The starting design is a 66-residue helical minibinder that lays its third helix across a bacterial protein containing an Activator of Hsp90 ATPase homologue 1/2-like C-terminal domain. All structures and binding effects described here are computed, and none has been measured.

Target sequence: MSEVSDGNSTVSGLEILSTRTFDAPRERVFLAWTDPVHLARWWGPKGFRNTFQEFELRSGGAWRFVMHGPDGVDYRNHSVFLEITEPERIVFDHMSGPHFRVIATFDEAGATVGNTKLTYRMVFETAAACAQVKTFALKANEESFDRLAAELKQMAAG

Starting binder sequence: QSEEENERFRRTLDSSLAFLEAHGADPELIEYVKEVRENVPYISADDSSFILMALYIIKVIILESQ

Structure prediction before any mutation:
């Protein structure tokens, strides 16, 4: 509790933090993140489609995919998984520059319902890289989370 | 060809610059895109993909804000 409005900030500007609560138990949210069929349907901002070329869900495993934009352009992506701890956490490195680490954690939300709080952290090596990605990441993350919410509903209906 | 890919990238960056300037985007963003434009041969295919996706999303943000 030493966070007072003093000038001694420590790591602000190296991290983009996004949170969202989903009406689904952690096991379903984690499945939506770890089953490539589900993940490919919801990953990315509105209008993007995904084709996975590699999806090796283990420490050191490659995640290579193409995001097909609504603009008709294909965007190649490469990440490497670092940690998969079911149903609590997934960590991966985004390897296309700028490099950043994603830490996704899944916590039970509230005492009475099977809700999940996702905490999605993007951690950068430099403040400059963080500032550049921040210009679009808030919108992209919110749209991805909207799509995740929709996917979770579809999974419950089937 | 790599040079053909560089020319497509340049054309997309030029189009993006025109859009950003016409909509009064952040001067620091405009300057960044100009620097990318000047350094195209040194930017990998993976990095160019990320930059172009970022620019697409930024253009959508600008259009939705009007």
């Amino acid at each position: 509790m030493s966070e007072v409005s003093d000038g001694n900030s420590t790591v602000s500007g190296l991290e983009i933090l996004s949170t969202r609560t989903f009406d689904a138990p952690r096991e379903r949210v984690f499945l939506a993140w770890t089953d490539p069929v589900h993940l490919a349907r919801w990953w990315g901002p509105k209008g993007f489609r995904n084709t996975f070329q590699e999806f090796e869900l283990r420490s050191g495993g490659a995640w290579r995919f193409v995001m097909h934009g609504p603009d008709g352009v294909d965007y190649r992506n490469h990440s490497v998984f670092l940690e998969i701890t079911e149903p609590e956490r997934i960590v991966f490195d985004h390897m296309s520059g700028p490099h950043f680490r994603v830490i996704a954690t899944f916590d039970e939300a509230g005492a009475t319902v099977g809700n999940t709080k996702l905490t999605y952290r993007m951690v950068f090596e430099t403040a400059a890289a963080c500032a550049q990605v921040k210009t679009f990441a808030l919108k992209a993350n919110e749209e991805s989370f909207d799509r995740l919410a929709a996917e979770l509903k579809q999974m419950a209906a089937g | 060809q790599s040079e053909e890919e560089n020319e497509r990238f340049r054309r997309t960056l030029d189009s993006s610059l025109a859009f950003l300037e016409a909509h009064g985007a952040d001067p620091e963003l405009i300057e960044y895109v100009k620097e990318v434009r000047e350094n195209v041969p040194y930017i990998s295919a993976d990095d160019s993909s990320f930059i172009l996706m970022a620019l697409y999303i930024i253009k959508v943000i600008i259009l939705e804000s009007q």

Near the start of helix 3, binder D47 hydrogen-bonds to the backbone of target G97, and binder F50 sits among target H94, P98, F100, V133 and F136. The binder's S49, L52 and M53 gather around target Y75, while its Y56 meets target loop residues F48, P70 and D71. Binder A54, I57, I58 and I61 lean on F136 in a target helix. At the edges, binder E64 forms a salt bridge with target K139, and Y32, from binder helix 2, rests on target Q132. Each mutant is compared with its parent, the best design so far, and every swap is in the binder.

The first mutant, S49Y/L52N, is predicted to bind far worse. Both original side chains lie against target Y75, and the mutant cannot be placed reliably. Tyrosine may crowd the spot that serine fits, while asparagine takes away nonpolar surface, but the two effects cannot be separated.

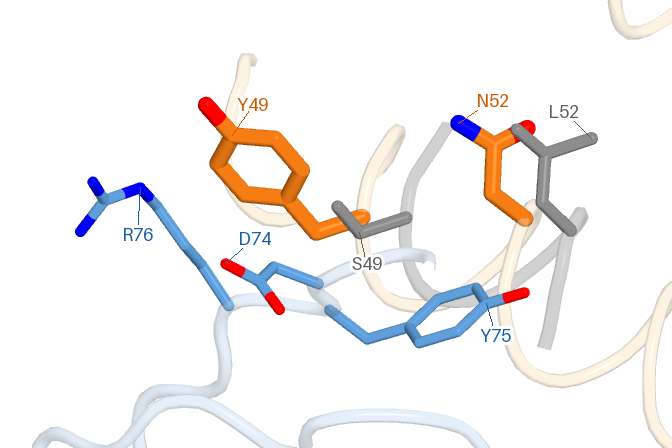
S49Y/L52N is shown beside target D74, Y75 and R76, with old side chains gray, new ones orange and target residues blue. Only one of the repeated predictions is pictured each time, with dashes for its possible hydrogen bonds; the text follows the consensus of the predictions, so the two can differ.

S49N, made alone, also ranks far worse. The contact of serine with target Y75 gives way to an uncertain binding mode. Asparagine is polar too and only modestly larger, which suggests that position 49 has little room against the target strand.

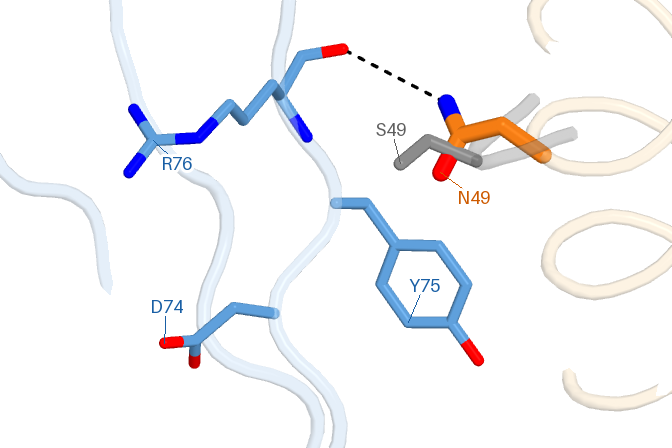
S49N is shown with target D74, Y75 and R76.

With F50T/M53S, the modelled interface deteriorates sharply. Binder F50 fills the hollow around target P98 and F136, and binder M53 covers target F48, M67 and Y75. No dependable pose emerges for the mutant, probably because short polar side chains cannot replace that hydrophobic surface. Either swap could be responsible.

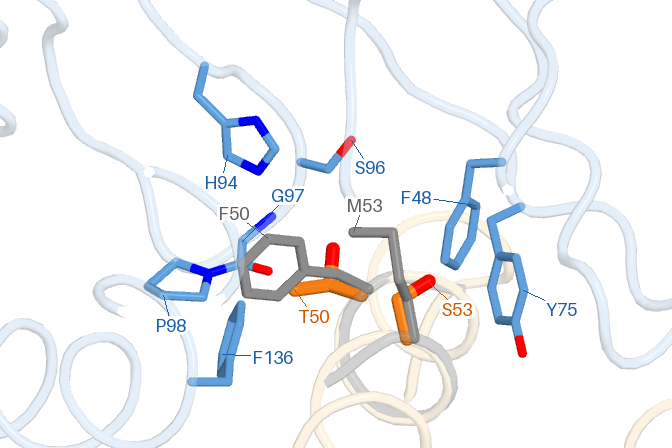
The F50T/M53S mutant is laid onto the parent's pose, near target F48, Y75, P98 and F136.

Y56N/E64Q is predicted to be severely damaging. It removes both the ring that lies on target F48, P70 and D71 and the charge that pairs with target K139. The new contacts are too uncertain to read, so the cost may come from lost packing, the lost salt bridge or both.

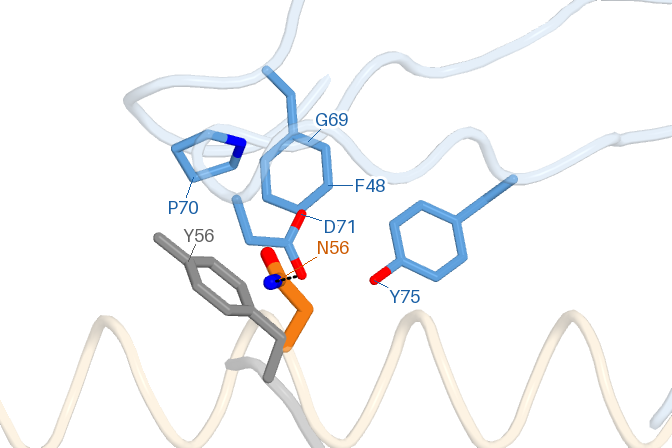
Y56N is shown with target F48, P70 and D71.

D46E/I57M is predicted to bind better and becomes the parent. Binder D46 only grazes target R76 and S96, whereas the longer glutamate settles against S96. At position 57, methionine keeps the contacts with target P45 and F136 and extends to K139 and A140, as a flexible, unbranched chain can. Elsewhere, binder F50 gains target G97, while binder Y32 and I58 lose their packing on the target. Extra reach plausibly helps, though neither swap is tested alone.

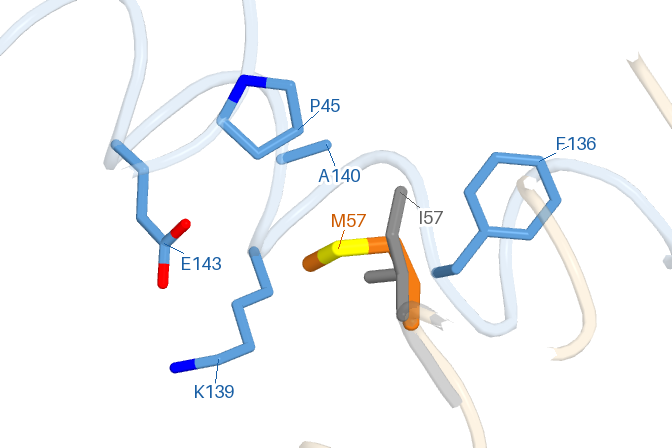
I57M is shown with target P45, F136, K139 and A140.

Against this parent, E46R/E64R ranks far worse. The glutamates had met target S96 and K139 respectively, and the arginine mutant has no trustworthy placement. Repulsion is a reasonable inference, since position 46 lies near target R64 and R76, and position 64 would now present a positive charge to a lysine.

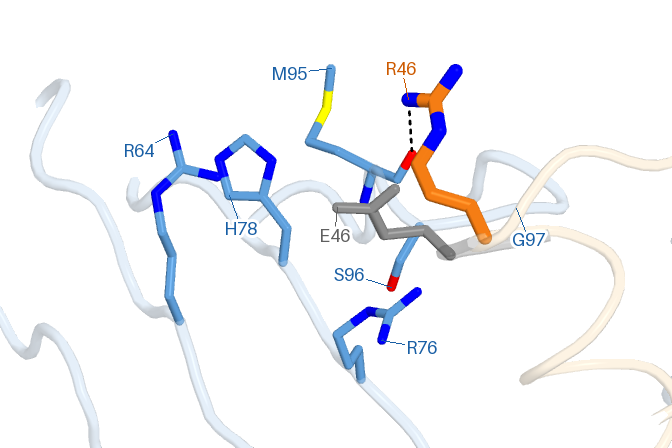
E46R is shown with target R64, R76 and S96.

The mutant D47Y/M53I is predicted to bind more weakly. Tyrosine still touches target G97 but gives up the backbone hydrogen bond. Isoleucine meets target F48, M67 and Y75 just as methionine does, yet binder F50 slips away from target H94 and F100. The missing hydrogen bond may matter, or the branched side chain may alter how the helix sits.

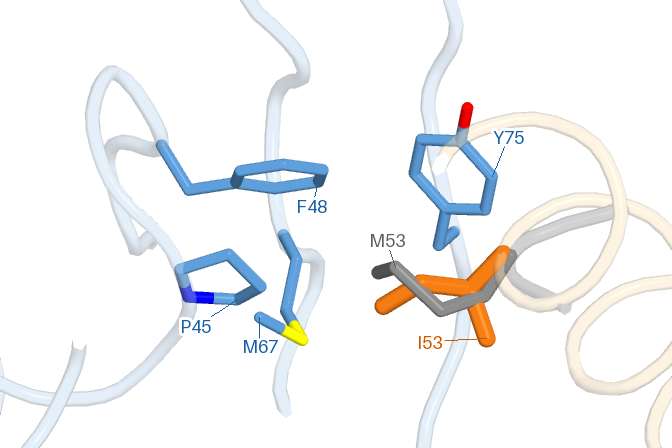
M53I is shown with target P45, F48, M67 and Y75.

With M53F, the modelled interface improves, and the swap is carried forward. Phenylalanine keeps target F48 and Y75, lets go of M67, and adds P45, F136 and A140. As the only change, it earns the credit. Its broad ring appears to span the gap between the aromatic residues on either side of the site better than methionine does.

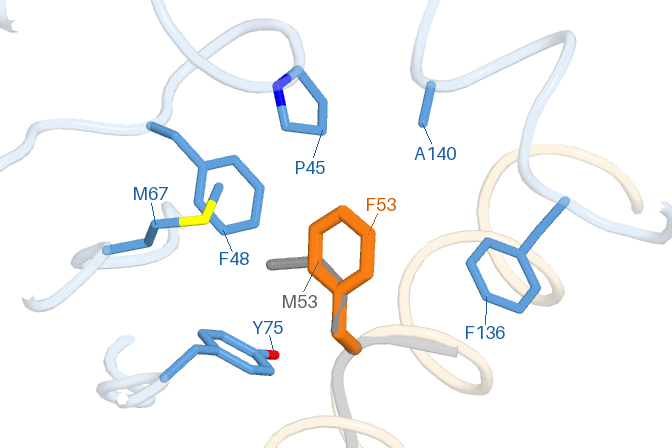
M53F is shown among target P45, F48, M67, Y75, F136 and A140.

F50W/M57Q ranks worse than the new parent. Tryptophan retains the neighbours of phenylalanine and adds target H94 and F100, but glutamine loses target K139 and A140. Among other shifts, a salt bridge between binder E5 and target R76 disappears. A polar amide may suit position 57 poorly, or the bulky indole may displace the binder despite touching more of the target.

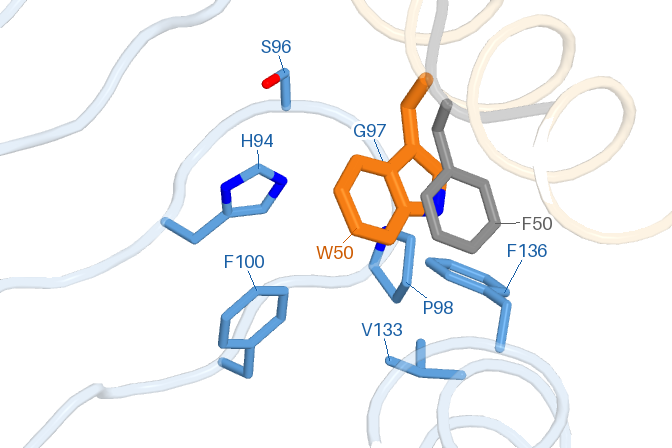
F50W is shown with target H94, P98, F100 and F136.

S49V/Y56V is predicted to bind far more weakly. In the parent, binder S49 nestles against target Y75 and R76 and hydrogen-bonds to the R76 backbone, while binder Y56 covers target F48, P70 and D71. The mutant finds no convincing pose. Valine lacks the hydroxyl of serine and the reach of tyrosine, and it favors helices only weakly, so both swaps are suspect.

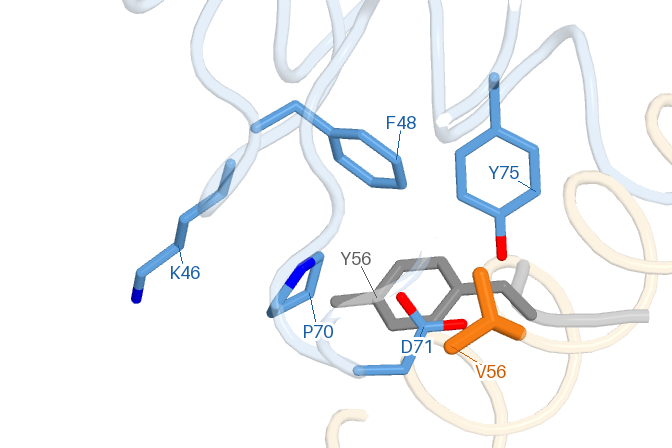
Y56V is shown with target F48, P70 and D71.

The single swap I61A is predicted to be damaging. Isoleucine rests on target F136 and K139, whereas alanine makes no lasting contact, and binder F53 also loses target A140. A sizeable nonpolar side chain here probably helps hold the far end of helix 3 against the target.

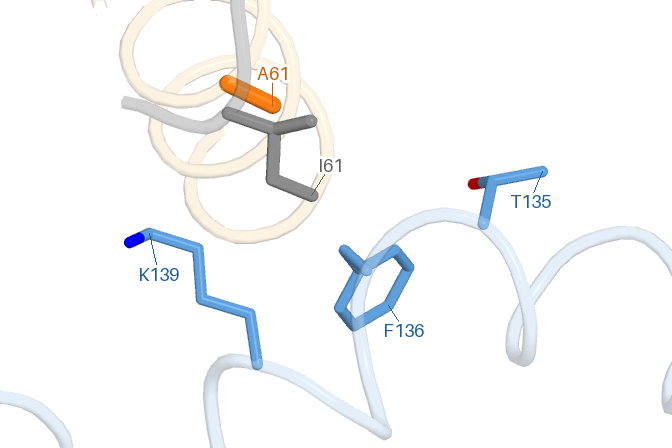
I61A is shown with target T135, F136 and K139.

L52Y ranks far worse. Tyrosine lies on target Y75 just as leucine does, while binder V60 gains target K139 and binder F53 loses target A140. These modest changes in contact do not explain so large a fall.

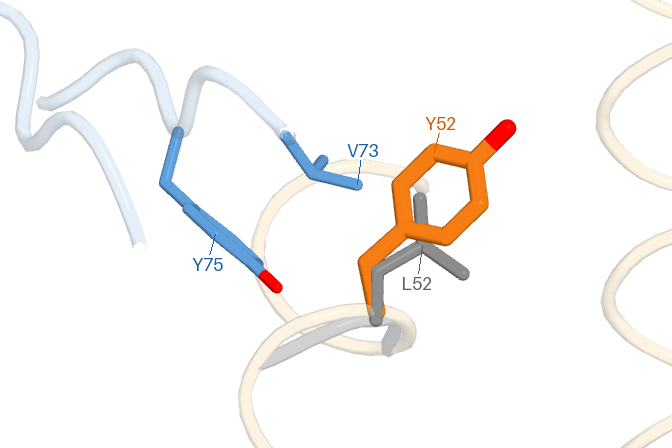
L52Y is shown with target V73 and Y75.

With E5I/F53V, the modelled interface deteriorates greatly. Isoleucine at position 5, in helix 1, loses the salt bridge to target R76. Valine at position 53 keeps only target Y75, abandoning P45, F48, F136 and A140. An underfilled centre would fit the earlier gain from phenylalanine, although the lost charge pair may share the blame.

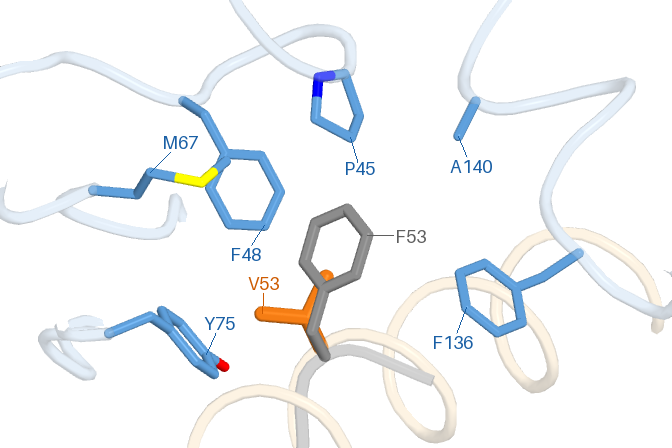
F53V is shown among target P45, F48, Y75, F136 and A140.

E38K/A54M is predicted to bind more tightly, and both swaps pass into the parent. Alanine touches only target F136, while methionine also reaches Q132. Position 38, in helix 2, has no persistent target contact before or after. Methionine is thus the more obvious contributor, but an indirect effect of the charge reversal cannot be excluded. Binder F53 also trades target A140 for M67, so losing A140 is not in itself a sign of a poorer design.

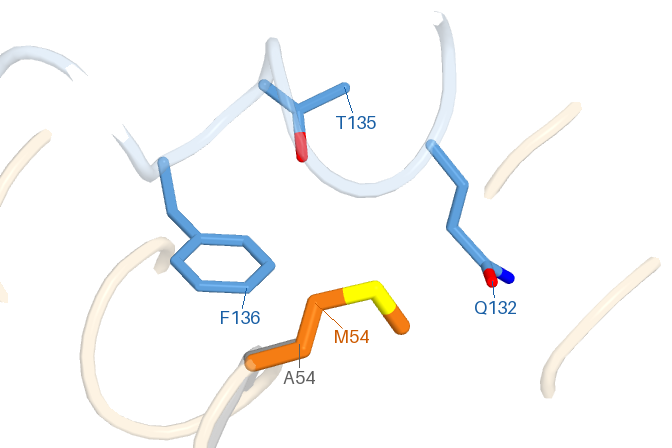
A54M is shown with target Q132, T135 and F136.

V60K is predicted to be tolerated, with no clear gain, and is not kept. Valine merely brushes target K139 and E143, whereas lysine forms a salt bridge with E143. The attraction may be offset by the cost of shedding water or by the positive charge of nearby target K139.

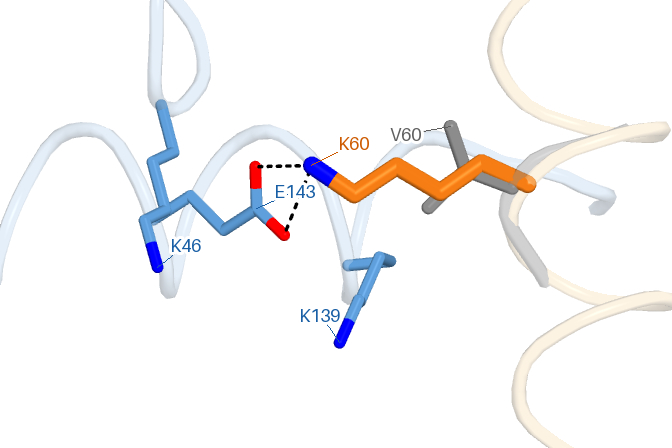
V60K is shown with target K46, K139 and E143.

Y32F/V60K ranks about level with the parent, which stays in place. The lysine again pairs with target E143. Binder Y32 hydrogen-bonds to target Q132 in this parent, and phenylalanine, lacking the hydroxyl, hardly reaches it. Since V60K alone is neutral, that hydrogen bond seems to contribute little.

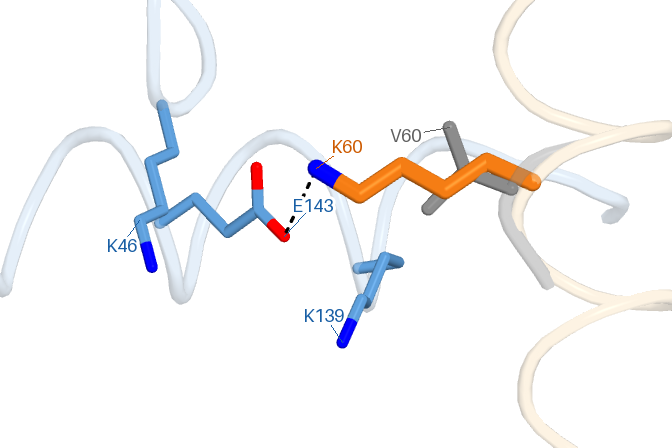
The V60K swap of Y32F/V60K is shown near target K46, K139 and E143.

Y32F/V36S leaves predicted binding essentially unchanged and is not adopted. The hydrogen bond to target Q132 is lost again, and neither valine nor serine at position 36 holds a target contact. This part of helix 2 appears peripheral to the interface.

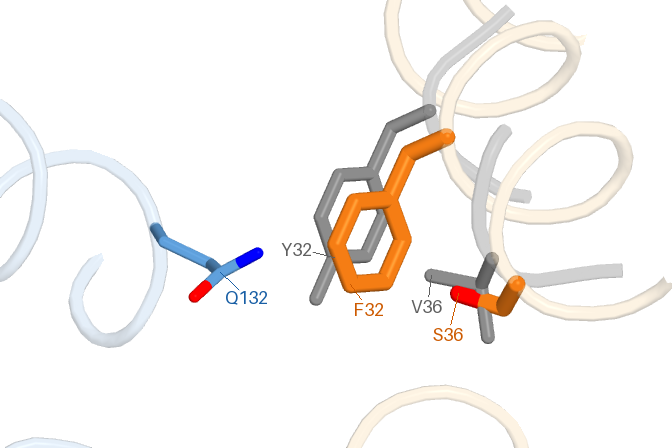
Y32F/V36S is shown with target Q132.

Y32F/V40A ranks about the same as well, and the parent is retained. Phenylalanine only skims target Q132, and position 40 has no stable target contact with either side chain, which probably explains why trimming it matters so little.

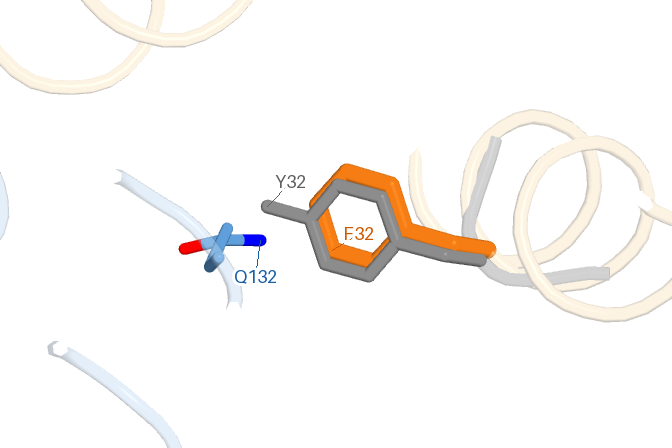
Y32F is shown with target Q132.

The best design overall therefore carries E38K/D46E/M53F/A54M/I57M. It is predicted to bind far better than the starting design, and its interface is modelled with confidence.

Final binder sequence: QSEEENERFRRTLDSSLAFLEAHGADPELIEYVKEVRKNVPYISAEDSSFILFMLYMIKVIILESQ

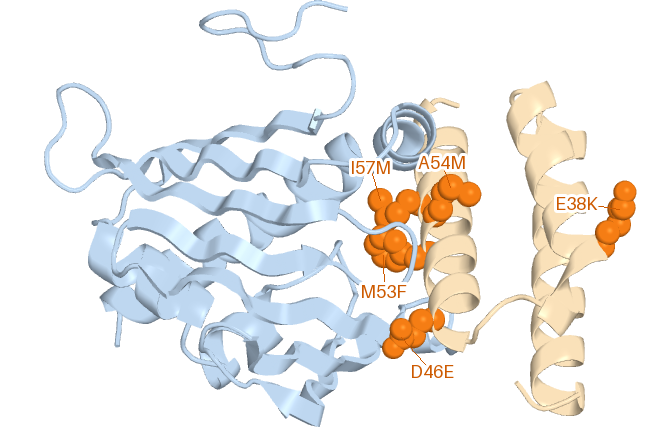
The whole final complex is shown with the target pale blue, the binder pale orange and the side chains that differ from the start as orange spheres.

Against this target, the predictions favor a helix whose hydrophobic face fills the space between target F48, Y75 and F136. The clearest single gain is phenylalanine at binder position 53, flanked by the rings of F50 and Y56. Methionines at 54 and 57, each introduced alongside another swap, extend the packing along the target helix, and position 61 does better with isoleucine than with alanine. Beside target Y75, fit seems to matter more than bulk: the favored binder residues are a small serine at 49, hydrogen-bonded to the backbone of target R76, and leucine at 52.

Around that core, the predictions favor acidic ends on helix 3, with binder E46 pairing with target R64 and binder E64 with target K139. They argue against reversing those charges together, enlarging position 49, putting tyrosine at 52, or replacing the central hydrophobic residues with small or polar ones. A further salt bridge from position 60 and the hydrogen bond from position 32 make little predicted difference.